# A nanobody against a DUF465 domain-containing protein

The starting design is a nanobody that sits against a mostly helical surface of its target, a DUF465 domain-containing protein from Alphaproteobacteria.

Target: MGFELSPEEIEAFTAELARLREEHRDLDSAIDALERMGAINQIQVQRLKKRKLYLKDRITQIEDALTPDIIA

Starting nanobody: EVQLVESGGRLVRTGGSLRLSCAASGFTSNKYLLGWFRQAPGKEREVVAAIHWSSGFTTHASFVKGRFTISRDNAKNTVYLQMNSLKPEDTAVYYCAAADMSSPDKELWKVYWGQGTQVTVSS

In the binder's CDR2 loop, H52, F57 and T59 together cover target D26, L27, L48 and R51. CDR3 lies along target S29 to M37, forming salt bridges with D32 and R36. Binder L33 in CDR1 meets target A30 and L34, while framework F37 and V47 cover target M37 and A39.

All structures and binding effects here come from computation, and none has been measured in an experiment. Numbering is sequential along each chain rather than by an antibody scheme. Every mutation is made in the parent, the best binder so far.

## 1. T58→S + W109→L

What follows from shrinking two side chains, with T58→S in CDR2 and W109→L in CDR3?

Result: The mutant is predicted to bind better and becomes the parent. T58 has no lasting contact, whereas S58 makes a backbone hydrogen bond to target R47. Tryptophan at 109 covers target S29, D32 and A33, while leucine rests on A33 and R36. Binder H52 gains a hydrogen bond to target D26, although K106 loses its salt bridge and F57 and M101 lose some packing. Neither mutation can be credited alone.

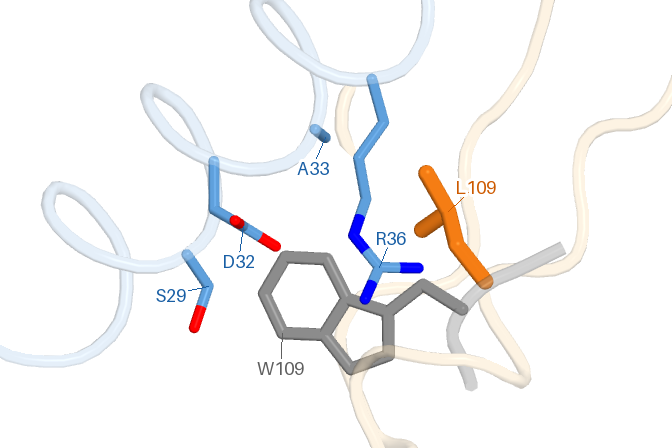
W109→L near target S29, D32, A33 and R36, with the old side chain gray, the new one orange and target residues blue. Each close-up shows one of several predicted models, with close polar atoms joined by dashes; the discussion ignores those that don't recur across predictions.

## 2. E107→A

How does E107→A, which cuts a CDR3 glutamate back to a methyl group, affect binding?

Result: The predicted effect is strongly negative, so the parent stays. Either residue only grazes target R36. Elsewhere, binder V47 and T59 trade target I43 for Q44, and F57 loses target R47. The direct contact does not explain so large a loss, which may be indirect.

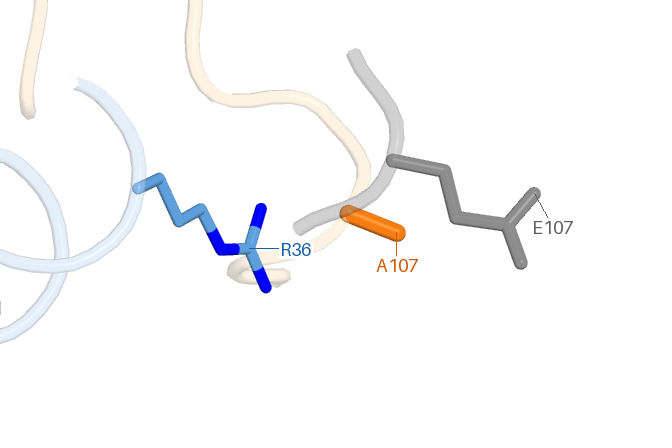
E107→A beside target R36.

## 3. S58→T + K106→P

What happens when S58→T restores the CDR2 threonine and K106→P puts proline into CDR3?

Result: This mutant is predicted to bind far worse and is dropped. In the parent, S58 and K106 make backbone hydrogen bonds to target R47 and R36, respectively; the mutant cannot be placed reliably on the target. Proline restricts the backbone and may distort CDR3, but the threonine could also contribute.

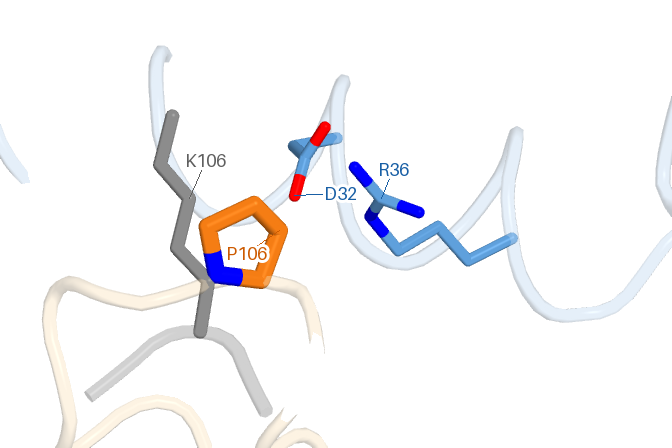
K106→P with target D32 and R36.

## 4. T59→E

Does CDR2 benefit from the negative charge of T59→E?

Result: The mutant is predicted to bind much more weakly, and T59 stays. Threonine fits against target I43 and L48 and hydrogen-bonds to the backbone of Q44. With glutamate, no dependable binding arrangement emerges. A longer, charged side chain probably suits this hydrophobic patch poorly.

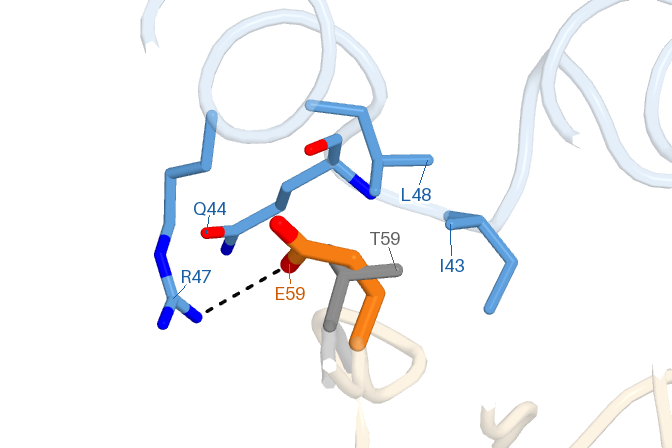
T59→E among target I43, Q44, R47 and L48.

## 5. A99→V + V111→M

What does the extra hydrophobic bulk of A99→V + V111→M do in CDR3?

Result: The predicted effect is large and negative, and neither mutation is kept. In the parent, A99 lightly brushes target A33 and M37, and V111 rests against M37. The mutant's placement is uncertain. Crowding around M37 is plausible, with either mutation or both responsible.

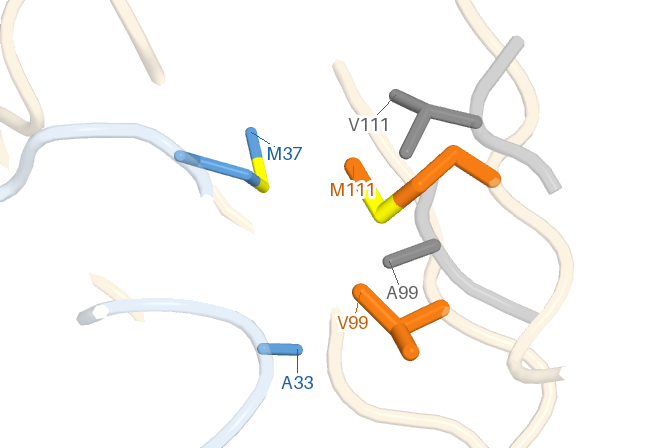
A99→V + V111→M near target A33 and M37.

## 6. L109→D

How does the binder fare when L109→D replaces a CDR3 leucine with an acid?

Result: It is predicted to bind far worse, leaving the parent in place. Leucine lies against target A33 and R36, while aspartate yields no convincing complex. Any attraction to the arginine apparently fails to repay the lost nonpolar contact and the cost of burying a charge.

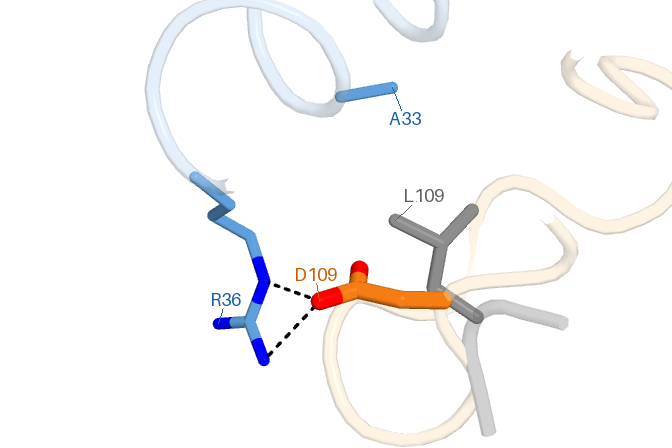
L109→D beside target A33 and R36.

## 7. L109→V

What if the same position stays hydrophobic but gets shorter, through L109→V?

Result: The mutant is predicted to bind much more weakly, so leucine remains. Valine keeps target R36 but loses A33. The binder shifts, and its CDR1 residue K31 loses salt bridges to target E22 and D26. Leucine's reach seems to matter as well as its hydrophobicity.

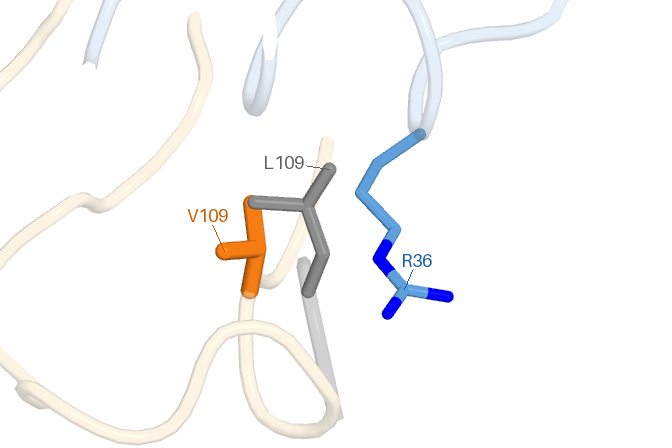
L109→V near target R36, with the old binder overlaid on the new pose.

## 8. L108→D

What is the effect of an acid one position earlier in CDR3, L108→D?

Result: The predicted effect is positive, and this mutant becomes the parent. Both residues make only glancing contact with target R36. Farther away, binder H52 gains packing with target L27, and S55 a hydrogen bond to target E23. Aspartate may suit a peripheral position near arginine, though no salt bridge appears and the cause is unclear.

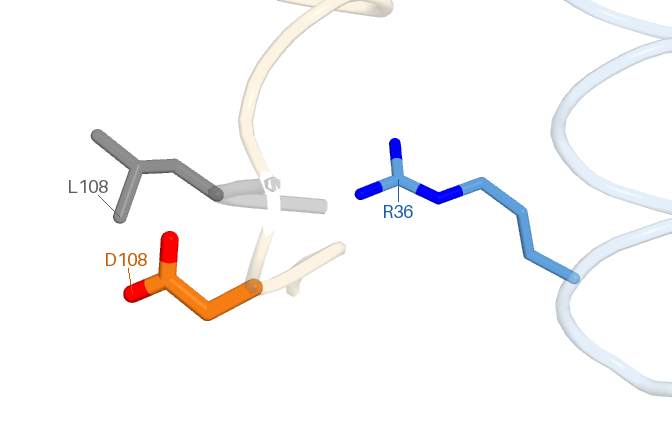
L108→D next to target R36.

## 9. F57→Y

How does adding a hydroxyl to a CDR2 ring, F57→Y, change binding?

Result: The mutant is predicted to bind worse and is set aside. Phenylalanine contacts target R47, L48 and R51, while tyrosine keeps only the latter two. Accommodating the polar hydroxyl may draw the ring away from R47.

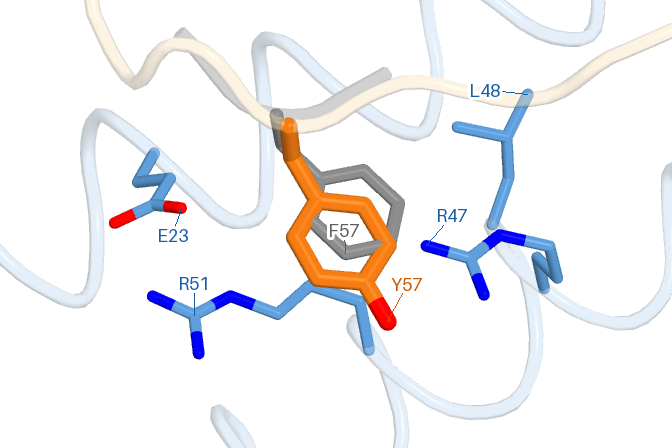
F57→Y with target E23, R47, L48 and R51.

## 10. P104→G + L109→Y

What comes of giving CDR3 a freer backbone and an aromatic ring, through P104→G + L109→Y?

Result: The pair is predicted to bind far worse, and the parent stands. P104 has no consistent target contact, whereas L109 sits on target A33 and R36. The mutant has no trustworthy placement. Tyrosine may be too bulky, or glycine may loosen the loop; these effects cannot be separated.

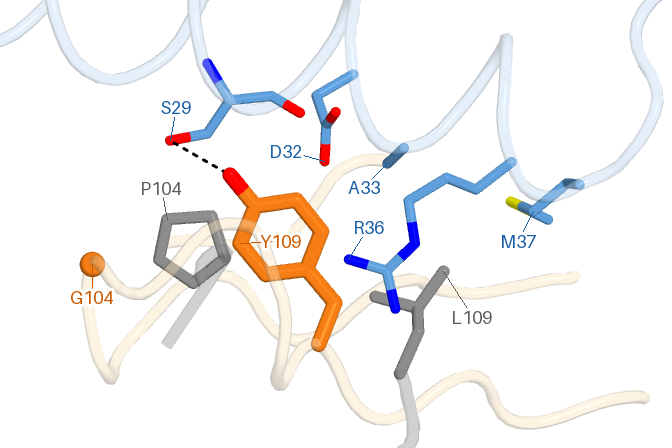
P104→G + L109→Y near target S29, D32, A33, R36 and M37.

## 11. H52→A

What happens when H52→A swaps a polar CDR2 ring for a small nonpolar group?

Result: The predicted effect is strongly negative, so alanine is not kept. Histidine hydrogen-bonds to target D26 and lies against D26 and L27, but alanine retains only the packing with D26. The binder shifts, gaining framework contacts while K31 loses its salt bridges to target E22 and D26. Alanine may be too small to keep this side seated.

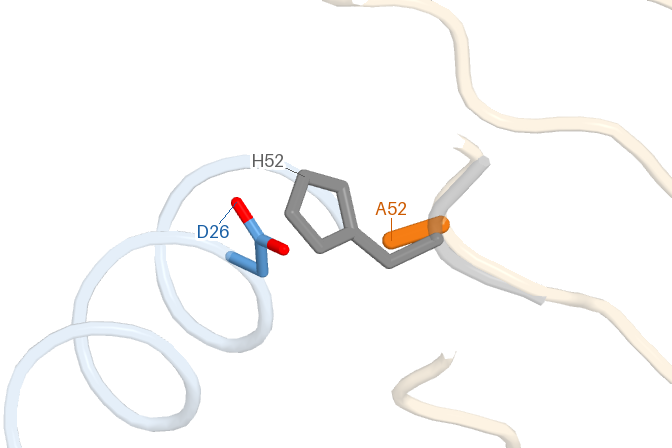
H52→A near target D26, with the old binder superimposed on the new pose.

## 12. F57→K + T59→L

How does CDR2 respond to F57→K + T59→L, which adds a positive charge and removes a hydroxyl?

Result: The mutant is predicted to bind much more weakly and is discarded. In the parent, these residues together cover target I43, R47, L48 and R51, and T59 bonds to the backbone of target Q44. No reliable complex is found for the mutant. Lysine may be repelled by the arginines, and leucine's side chain cannot hydrogen-bond, but neither change is tested alone.

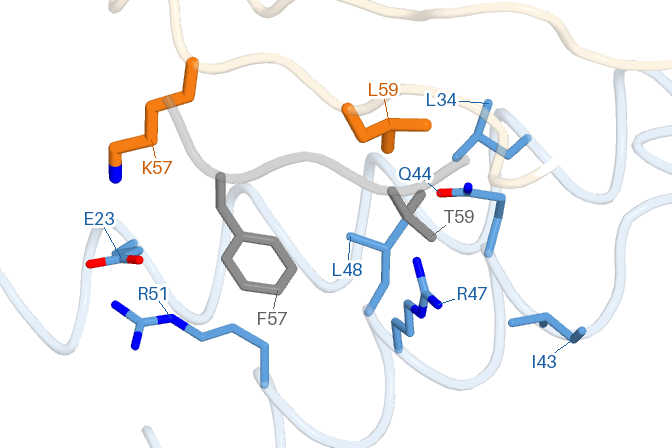
F57→K + T59→L among target E23, L34, I43, Q44, R47, L48 and R51.

## 13. H52→I

What does a branched hydrophobic side chain do in CDR2, with H52→I?

Result: This mutant is predicted to bind more tightly and becomes the parent. Isoleucine gives up histidine's hydrogen bond but keeps packing with target D26 and L27 and adds A30. Binder S54 now hydrogen-bonds to D26, although S55 loses its bond to target E23. Taken with the alanine mutant, this suggests that filling the space at 52 matters more than bonding from it.

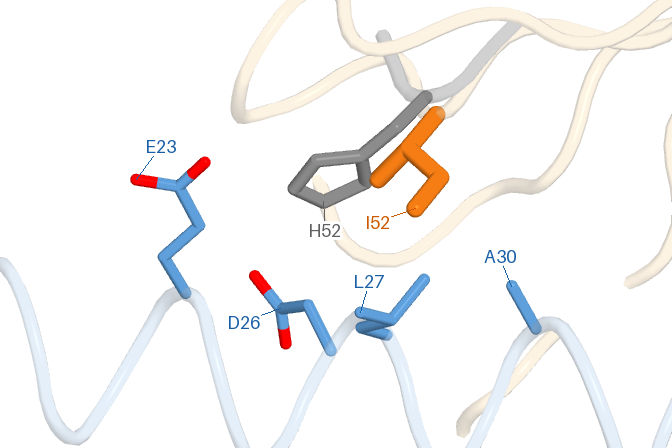
H52→I with target E23, D26, L27 and A30.

## 14. S54→A

Does removing a CDR2 hydroxyl by S54→A make a difference?

Result: The predicted effect is roughly neutral, and serine stays. Alanine loses the hydrogen bond to target D26 and only skims that residue, while binder K31 also stops packing against it. The bond therefore seems to add little, perhaps because water can replace it.

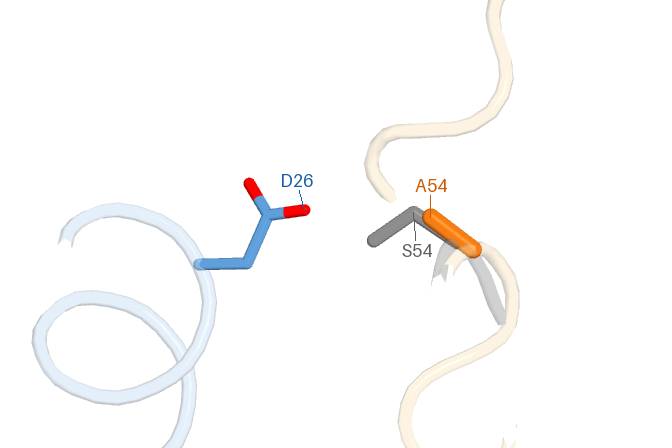
S54→A beside target D26.

## 15. E107→Q

What if E107→Q removes a CDR3 charge while preserving side-chain size?

Result: The mutant is predicted to bind about as well as the parent, which is retained. Both residues make a backbone hydrogen bond to target R36. Given alanine's poor showing in an earlier parent, length or polarity may matter here more than charge.

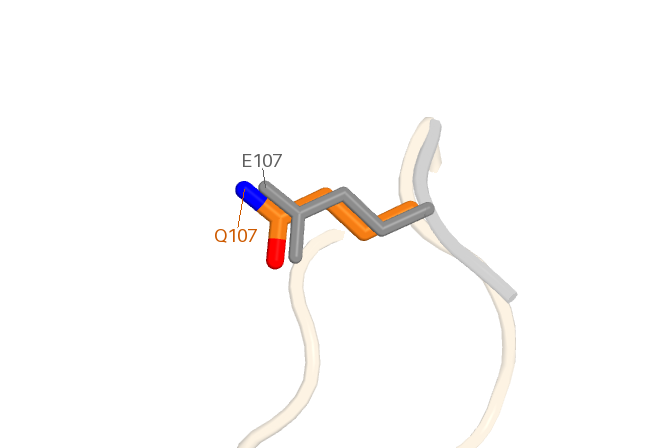
E107→Q, with no target residue close enough to be drawn.

## 16. P104→Q

How does trading a rigid CDR3 proline for glutamine, P104→Q, turn out?

Result: Predicted binding is essentially unchanged, so proline remains. Its faint contact with target R36 disappears, as does the backbone bond from binder E107 to R36. Binder D105 also no longer sits near the like-charged target D32, which may offset those losses.

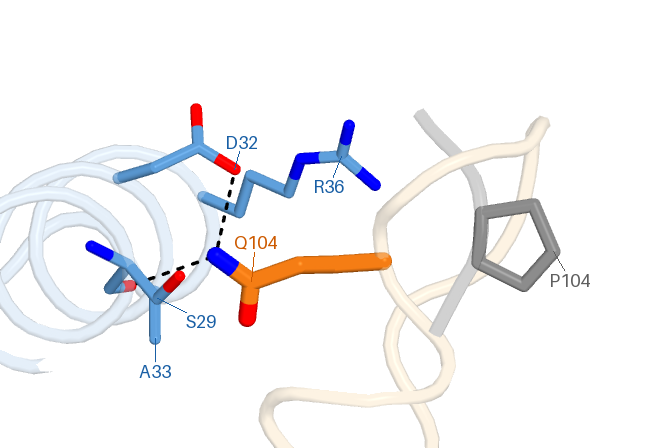
P104→Q near target S29, D32, A33 and R36.

## The best design and what the target wants

The best design is mutant 13, carrying H52→I + T58→S + L108→D + W109→L. It is predicted to bind far better than the start, and its interface is modelled with confidence.

Final nanobody: EVQLVESGGRLVRTGGSLRLSCAASGFTSNKYLLGWFRQAPGKEREVVAAIIWSSGFSTHASFVKGRFTISRDNAKNTVYLQMNSLKPEDTAVYYCAAADMSSPDKEDLKVYWGQGTQVTVSS

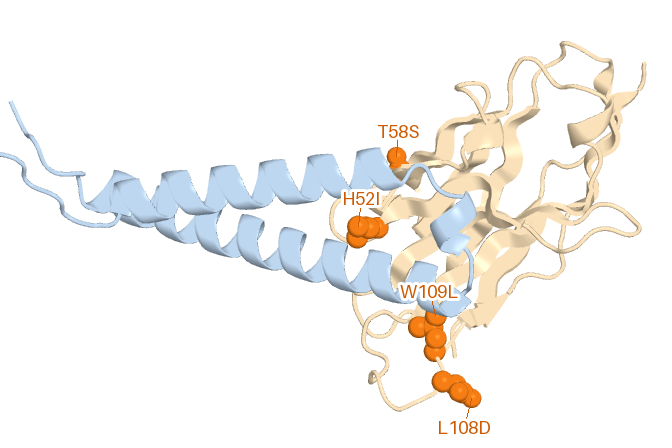
The whole final complex, with the target pale blue, the binder pale orange and side chains that differ from the start as orange spheres.

The predictions favor well-sized hydrophobic side chains along the target helix: isoleucine at binder 52 against target D26, L27 and A30, and leucine at binder 109 against target A33, R36 and M37. Binder F37, V111 and W113 also surround M37. Around target L48, phenylalanine at binder 57 and threonine at 59 are preferred to the alternatives tried.

Polar contacts frame this core. Binder K31 pairs with target E22 and D26, and backbone hydrogen bonds link binder S58, H60 and S62 to target R47, Q44 and Q42. The predictions favor aspartate over leucine at binder 108 and accept glutamate or glutamine at 107, alanine at 54 and glutamine at 104.

They disfavor acids at 59 or 109, alanine at 52 or 107, valine at 109 and tyrosine at 57. Proline at 106 and added bulk at 99 and 111 also look risky, though that evidence comes only from paired mutations.